An arginine flanked by leucines stands out on a short helix of the target, the carrier domain of nonribosomal peptide synthetase 13 from Aspergillus fumigatus. The binder is an antibody Fv. Every structure and binding effect described here is computed, not measured.

Target: PPSTPKEATIRSLYSNVLNLPIDLIGMDDTFLRLGGDSLQAIRLVAAARAAGLILQAKDILSSQSTLAEQSKRAGLIQ

Starting design: VH: QVQLQQPGAELVKPGASVKLSCKASGYTSTPIFIHWVKQRPGRGLEWIGRILLEYGIIKYNEKFKSKATLTVDKPSSTAYMQLSSLTSEDSAVYYCARRLLGSPIILDYWGQGTTLTVSS VL: QAVVTQESALTTSPGETVTLTCRSSTGAITDSNDPNWVQEKPDHLFTGLIGGTSNRVPGVPARFSGSLIGDKAALTITGAQTEDEAIYFCALNYDNVWVFGGGTKLTVL

Folding the sequences together gives this model.
Amino acid sequence: PPSTPKEATIRSLYSNVLNLPIDLIGMDDTFLRLGGDSLQAIRLVAAARAAGLILQAKDILSSQSTLAEQSKRAGLIQ
Amino acid sequence: QVQLQQPGAELVKPGASVKLSCKASGYTSTPIFIHWVKQRPGRGLEWIGRILLEYGIIKYNEKFKSKATLTVDKPSSTAYMQLSSLTSEDSAVYYCARRLLGSPIILDYWGQGTTLTVSS
Amino acid sequence: QAVVTQESALTTSPGETVTLTCRSSTGAITDSNDPNWVQEKPDHLFTGLIGGTSNRVPGVPARFSGSLIGDKAALTITGAQTEDEAIYFCALNYDNVWVFGGGTKLTVL
């Protein structure tokens, strides 16, 4: 379960991009372990920007970068 | 215990289509991907694609995108691979293998394989 | 199109330690490739051994271990047994597209 609004937002974006029910997406999951690929990572970055968040594709495609870690590194668009 | 059940053999004529099955048994609360792999003698193993059994989410090897169609029947926990426009190049053993969604990626359980013979 | 290369054959003896390797044509193998090791025994009996570089499938004997060594993925059998005679395939994940190596035939004499 998300502990911050950023985590909740990213979880929702994961759900939409990966076409997975949101309840299957945990804070300790990686984008890759959930079946994500590089094209979907690009879509996630674009969707995040539209929601006011700056995510880096490099972090999303890392096998070690969880949703929680990505949230901590996420920038805000003013 | 997790098992993937495949029929042992299929004999079909060139130009026809065939639908190979992979029935997953054994309880798991975590959704699973079913992967499909082709084995020909002297040609090693080729990955065809995978499907998330519970949700029907698919990824294909581009090489096989026009040959193979992956589907699922959720009530029976069965994944299917349809191979179209069969030629002798499609004669092979076809395996299904599984991995859990979200866990470390491990193709842990494999079916016994279906031997497909395409012959006049 | 990535190519995954393995030794075609290796011979060892019972009790010896043997290491099988897996190399990617695209460069160094990392955890992001989710190296998997699969054993094939006669009559098309395939068993997953290792995935995600080093994660052993429950029930697989502890003598099987996986690692990254230099640019390669490795399967090490510590104290090989005669029943370990088999063909071993590595598989690498390239952006959710999988490529298998040609397999290593391990003979235990």
């Amino acid at each position: 379960p998300p502990s911050t609004p950023k985590e909740a937002t990213i979880r929702s974006l994961y759900s939409n991009v990966l076409n997975l029910p949101i309840d299957l997406i945990g804070m300790d999951d990686t984008f890759l372990r959930l079946g994500g690929d590089s094209l979907q990572a690009i879509r996630l970055v674009a969707a995040a920007r539209a929601a006011g968040l700056i995510l880096q594709a490099k972090d999303i495609l890392s096998s070690q970068s969880t949703l929680a870690e990505q949230s901590k590194r996420a920038g805000l668009i003013q | 215990q997790v098992q993937l059940q495949q029929p042992g053999a299929e004999l079909v004529k060139p130009g026809a289509s065939v639908k190979l099955s992979c029935k997953a048994s054994g309880y798991t609360s975590t959704p699973i991907f079913i992967h499909w792999v082709k084995q020909r003698p002297g040609r090693g193993l080729e990955w065809i694609g995978r499907i998330l059994l519970e949700y029907g989410i698919i990824k294909y090897n581009e090489k096989f995108k026009s040959k193979a169609t992956l589907t699922v029947d959720k009530p029976s926990s069965t994944a299917y691979m349809q191979l179209s426009s069969l030629t002798s190049e499609d004669s092979a053993v076809y395996y299904c293998a599984r991995r859990l969604l979200g866990s470390p990626i491990i193709l842990d359980y494999w079916g016994q394989g279906t031997t497909l013979t395409v012959s006049s | 199109q990535a190519v995954v290369t393995q030794e075609s054959a290796l011979t060892t003896s019972p009790g010896e330690t043997v290491t099988l390797t897996c190399r990617s044509s695209t460069g160094a193998i990392t955890d992001s490739n989710d190296p998997n090791w699969v054993q094939e025994k006669p009559d098309h009996l395939f068993t997953g051994l290792i995935g995600g570089t080093s994660n052993r499938v429950p029930g697989v004997p502890a003598r099987f271990s996986g690692s990254l060594i230099g640019d390669k993925a490795a399967l090490t059998i510590t104290g090989a047994q005669t029943e370990d005679e088999a063909i071993y395939f590595c598989a690498l994940n390239y952006d959710n597209v999988w490529v298998f190596g040609g397999g290593t035939k391990l003979t235990v004499l």

H: and L: mark the binder's heavy and light chains, each numbered sequentially, and target residues have no prefix. The starting design has no reliable modelled position on the target.

## Design 1: H:Y55L

Problem: What does H:Y55L do in CDR-H2, where the tyrosine has no established contacts?

Solution: The change is predicted to weaken binding and is dropped. Docking remains uncertain, so contacts cannot say why.

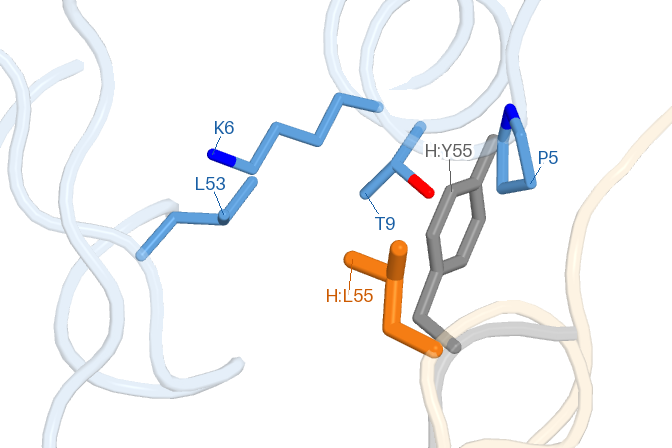
H:Y55L near P5, K6, T9 and L53, with the old binder overlaid on the new pose (old side chain gray, new orange, target blue). Throughout, dashed lines are the polar contacts of just the one model drawn; some don't hold up in repeat predictions, and the text doesn't count them.

## Design 2: H:R99D and H:G102R

Problem: With no known partners for either CDR-H3 residue, how do H:R99D and H:G102R fare together?

Solution: The pair is predicted to be harmful. The binder still has no settled position, and neither change can be blamed individually.

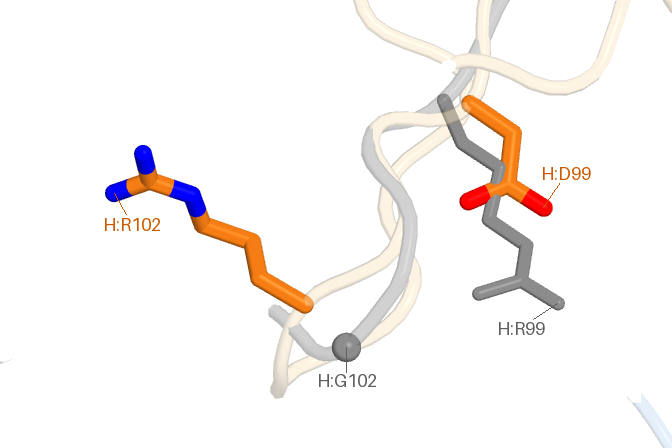
H:R99D and H:G102R, with the old binder overlaid on the new pose and no target residue nearby.

## Design 3: H:R99N

Problem: What if the same arginine, its contacts unknown, becomes a neutral amide through H:R99N?

Solution: Weaker binding is predicted, and the pose stays unresolved. Length or charge may matter here.

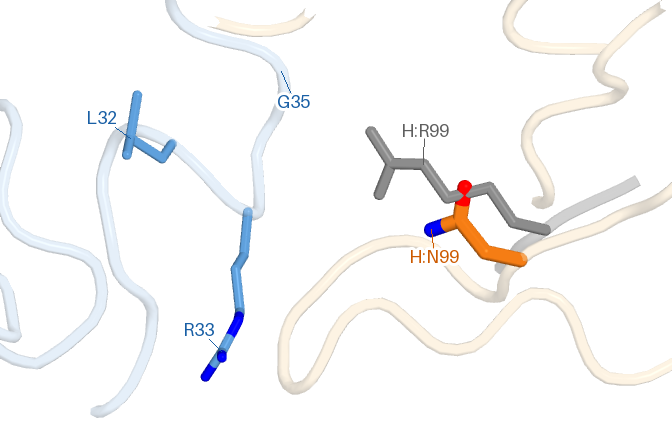
H:R99N beside L32, R33 and G35.

## Design 4: H:R99Y

Problem: How does an aromatic ring, H:R99Y, compare with that still unplaced arginine?

Solution: This too is predicted to be harmful, so the start remains the best design so far. No trustworthy pose emerges, but bulk alone seems a poor substitute for arginine.

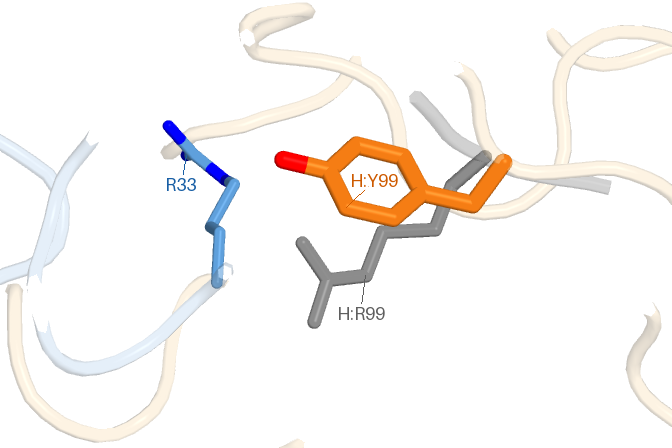
H:R99Y near R33, with the old binder overlaid on the new pose.

## Design 5: L:S32D

Problem: What does L:S32D do in CDR-L1, where the serine has no defined partner?

Solution: It is predicted to strengthen binding and is kept. The binder now docks credibly, with L:D32 resting against S62 and hydrogen bonding to the S63 backbone. A carboxylate is a good hydrogen bond acceptor and probably helps anchor this target loop.

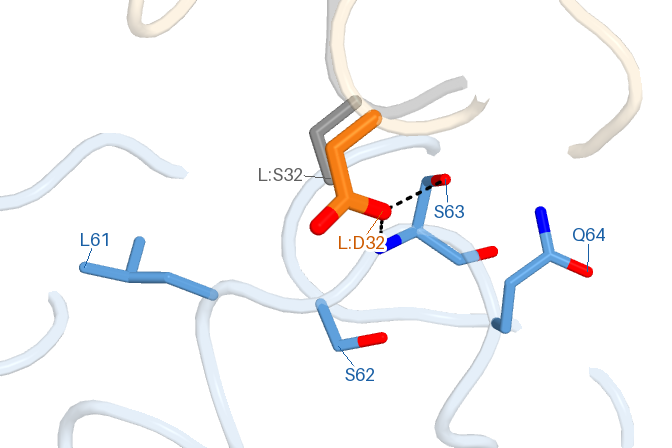
L:S32D beside L61, S62, S63 and Q64.

## Design 6: H:S103R

Problem: H:S103 in CDR-H3 only grazes R33. What follows from H:S103R?

Solution: The change is predicted to be very harmful and is set aside. Docking becomes uncertain again. In this version of the loop, a long positive side chain may be hard to fit near R33.

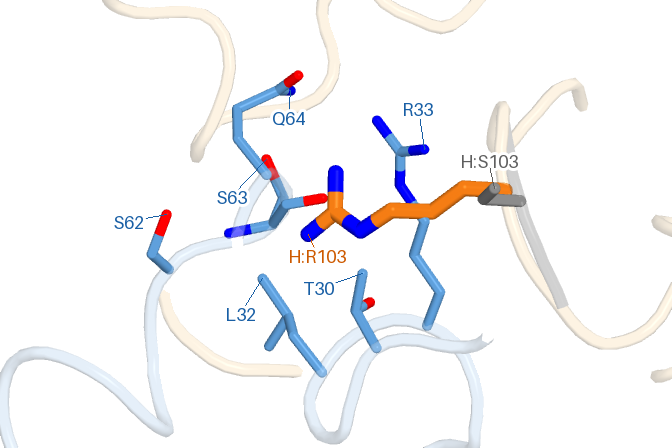
H:S103R overlaid on the earlier pose, near T30, L32, R33 and S62 to Q64.

## Design 7: L:N96L

Problem: L:N96 in CDR-L3 lies against G35 and hydrogen bonds to the G36 backbone. What does L:N96L do?

Solution: It is predicted to be harmless but brings no gain, so asparagine stays. Leucine gives up the hydrogen bond and covers G35, G36 and D37, while L:D95 loses touch with D37. The gains and losses may cancel.

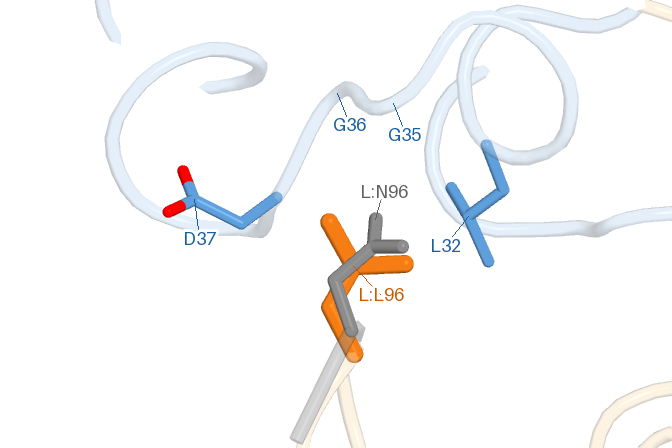
L:N96L beside L32, G35, G36 and D37.

## Design 8: H:P104I

Problem: H:P104 in CDR-H3 sits against R33. How does H:P104I compare?

Solution: Stronger binding is predicted, making this the best design so far. Isoleucine meets the same arginine, so no new partner explains the gain. Removing the proline ring may let the loop settle more comfortably.

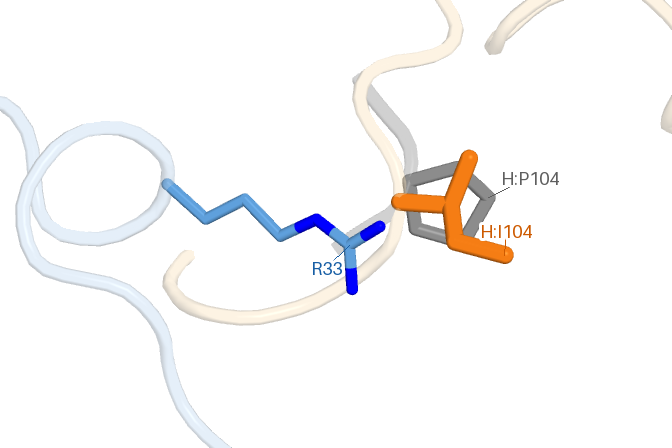
H:P104I beside R33.

## Design 9: L:N55S

Problem: Does L:N55S matter in CDR-L2, where the asparagine makes no lasting target contact?

Solution: The predicted effect is neutral, and the change is not kept. Serine also stays clear of the target, which probably explains the indifference.

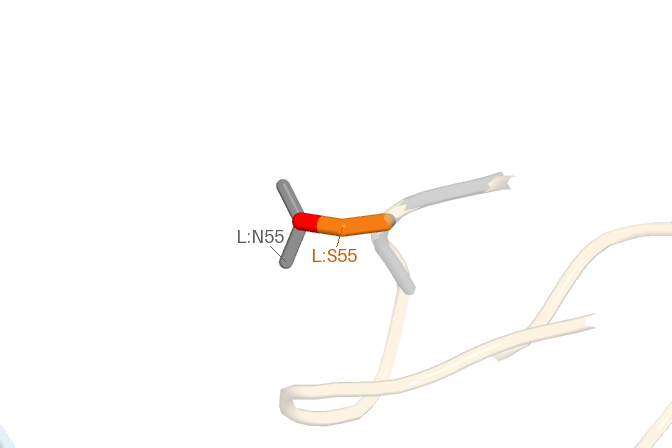
L:N55S, with no target residue nearby.

## Design 10: H:L101M and L:D32F

Problem: H:L101 in CDR-H3 presses on L34, while L:D32 touches S62 and hydrogen bonds to it and the S63 backbone. What do H:L101M and L:D32F do together?

Solution: They are predicted to weaken binding sharply and are discarded. The complex loses its reliable pose. Phenylalanine cannot make the aspartate's hydrogen bonds, a plausible cause, though the methionine may contribute.

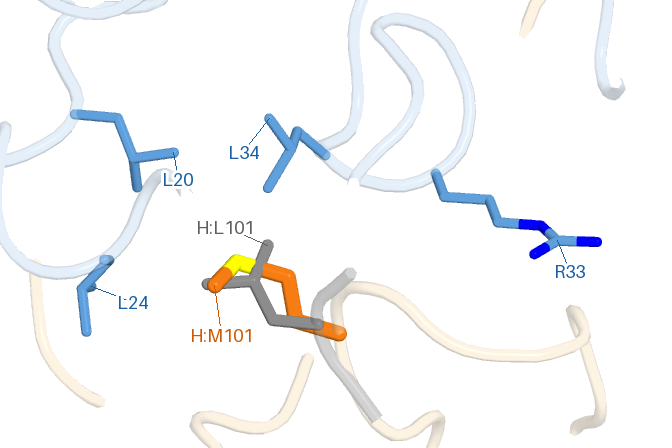
H:L101M beside L20, L24, R33 and L34.

## Design 11: L:N93L

Problem: L:N93 in CDR-L3 has no persistent hold on the target. What comes of L:N93L?

Solution: The change is predicted to be helpful and carries forward. Leucine has no regular target partner either, so contacts leave the gain unexplained. It might improve packing within the antibody.

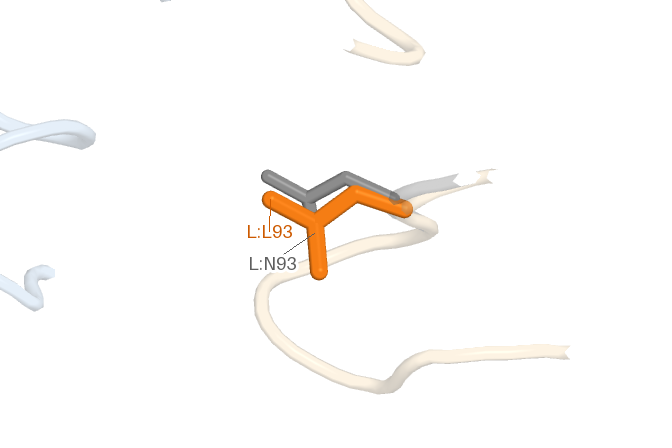
L:N93L, with no target residue within reach.

## Design 12: L:I29V

Problem: What happens when L:I29V shortens a CDR-L1 side chain that lacks steady target contact?

Solution: Predicted binding is essentially unchanged, and isoleucine remains. Valine also stays off the target, and the loop apparently tolerates the smaller residue.

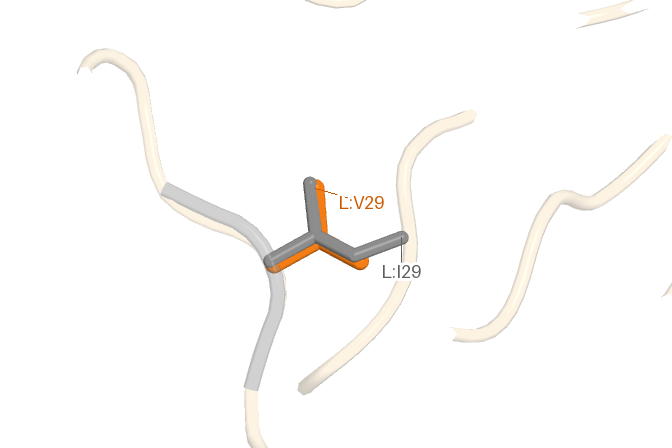
L:I29V, with no target residue nearby.

## Design 13: H:S103R and L:W98F

Problem: H:S103 brushes R33, and L:W98 in CDR-L3 makes no consistent target contact. How do H:S103R and L:W98F fare together?

Solution: The pair is predicted to strengthen binding, and both join the best design so far. H:R103 only skims R33 and L:F98 stays off the target, so contacts give no explanation. H:S103R fared very badly in design 6, but H:P104I and L:N93L have arrived since, so the reversal cannot be credited to L:W98F alone.

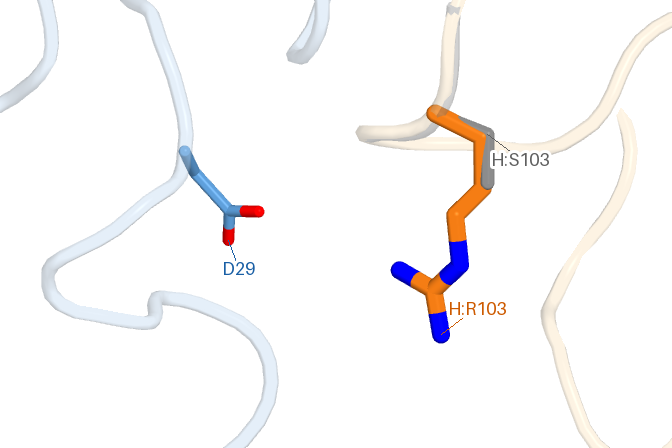
H:S103R near D29.

## Design 14: H:L52F and L:D31N

Problem: H:L52 in CDR-H2 hardly reaches L20, while L:D31 in CDR-L1 touches Q64 and has a backbone hydrogen bond with S63. What do H:L52F and L:D31N do?

Solution: Much weaker binding is predicted, so neither stays. H:F52 settles against L20, L:N31 adds a backbone hydrogen bond with Q64, and H:R103 gains one with R33. However, H:F33 leaves L34 and H:G102 loses its backbone-to-backbone bond with R33. Those central contacts may matter more, though either change could be responsible.

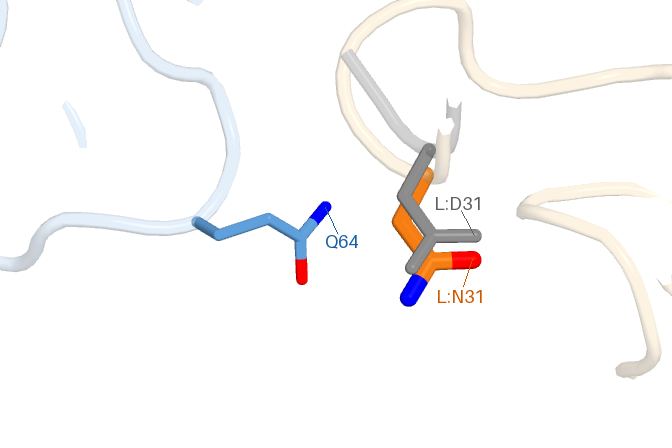
L:D31N beside Q64.

## Design 15: H:K59G

Problem: H:K59 in CDR-H2 forms a salt bridge with D37. What is the effect of H:K59G?

Solution: It is predicted to be very harmful, and lysine is retained. Glycine makes no lasting target contact. The lost charge pair is the likely cause, perhaps compounded by a looser backbone.

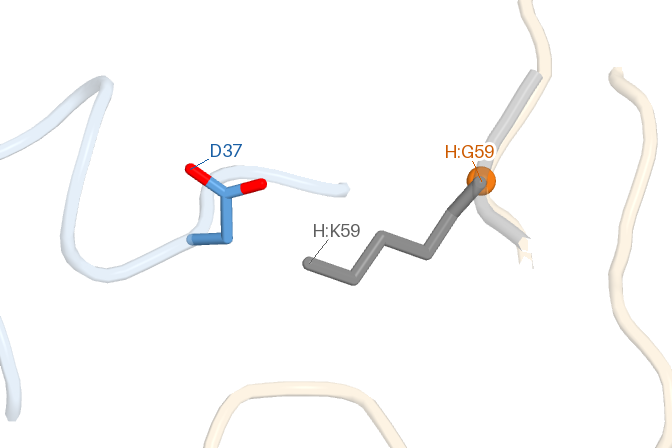
H:K59G near D37.

## Design 16: H:R99V

Problem: H:R99 now hydrogen bonds to the R33 backbone. What does H:R99V do?

Solution: The change is predicted to weaken binding and is dropped. Valine does not engage the target, and H:F33 loses contact with L34. Every replacement tried here fares worse, suggesting that arginine's reach and charged, hydrogen-donating tip suit this backbone.

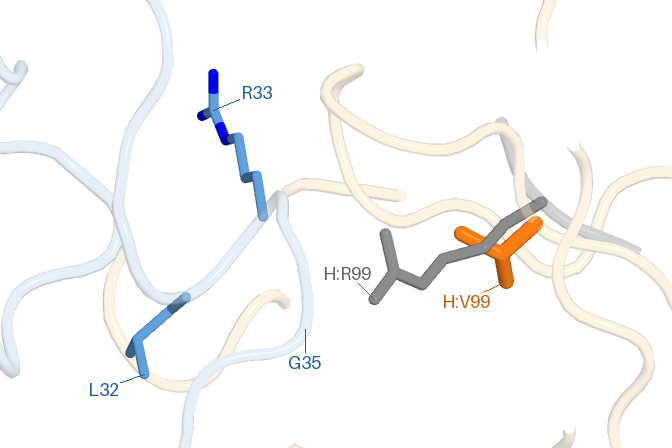
H:R99V near L32, R33 and G35.

## Design 17: H:L101Y

Problem: H:L101 rests on L34. How does the larger ring of H:L101Y fare?

Solution: It is predicted to weaken binding greatly and is not adopted. Tyrosine touches L24 and L34 and hydrogen bonds to the L24 backbone. H:R103 gains a backbone hydrogen bond with R33, L:D32 a hydrogen bond to S63, and L:D34 a salt bridge with R33. Yet H:P31 leaves L24, H:F33 leaves L34, and the H:G102 bond to R33 breaks. The ring probably crowds the leucine patch and shifts the fit.

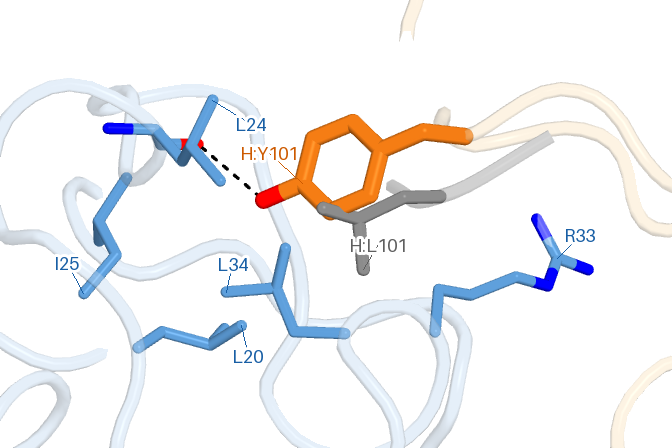
H:L101Y beside L20, L24, I25, R33 and L34.

## What the target wants

The best design overall is design 13, which carries L:S32D, L:N93L, L:W98F, H:S103R and H:P104I. It has a confidently modelled interface and is predicted to bind far more strongly than the start.

Final design: VH: QVQLQQPGAELVKPGASVKLSCKASGYTSTPIFIHWVKQRPGRGLEWIGRILLEYGIIKYNEKFKSKATLTVDKPSSTAYMQLSSLTSEDSAVYYCARRLLGRIIILDYWGQGTTLTVSS VL: QAVVTQESALTTSPGETVTLTCRSSTGAITDDNDPNWVQEKPDHLFTGLIGGTSNRVPGVPARFSGSLIGDKAALTITGAQTEDEAIYFCALLYDNVFVFGGGTKLTVL

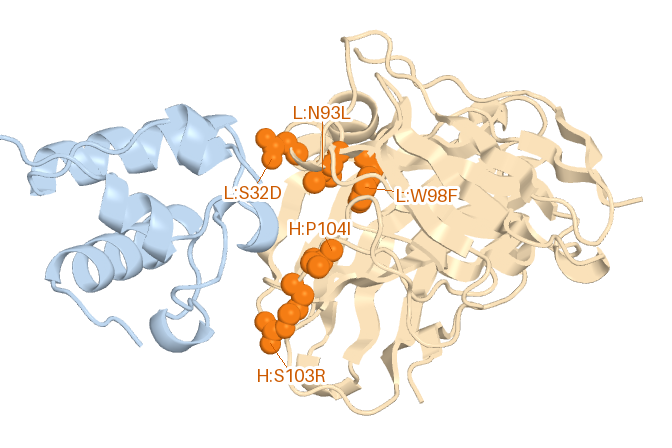
The final complex, with the target pale blue, the binder pale orange and side chains that differ from the start as orange spheres.

Around R33, the predictions favor holding the target's backbone with arginine at H:99 and the main chain of H:G102, while H:I105 lies against R33. The neighboring leucines take nonpolar partners: H:F33 and H:L101 on L34, H:P31 and H:Y55 on L24, and H:I57 on L20.

The target's polar loops favor charged and hydrogen-bonding residues. H:K59 pairs with D37, H:R50 bonds to the G35 backbone, and L:D95 engages D37 and S38. L:N96 bonds to the backbone of L32 and G36, although leucine does about as well there. Aspartates at L:31, L:32 and L:34 hold the stretch from S62 to Q64. Several of these positions are never varied, so their roles rest on the modelled structure alone.

The predictions argue against replacing H:R99, removing the H:K59 side chain, putting tyrosine at H:101, or giving up the aspartate at L:32. They also disfavor new contacts that come at the expense of H:F33 on L34 and H:G102 on R33. Changes off the interface can still help, and a change such as H:S103R needs judging afresh when the surrounding residues change.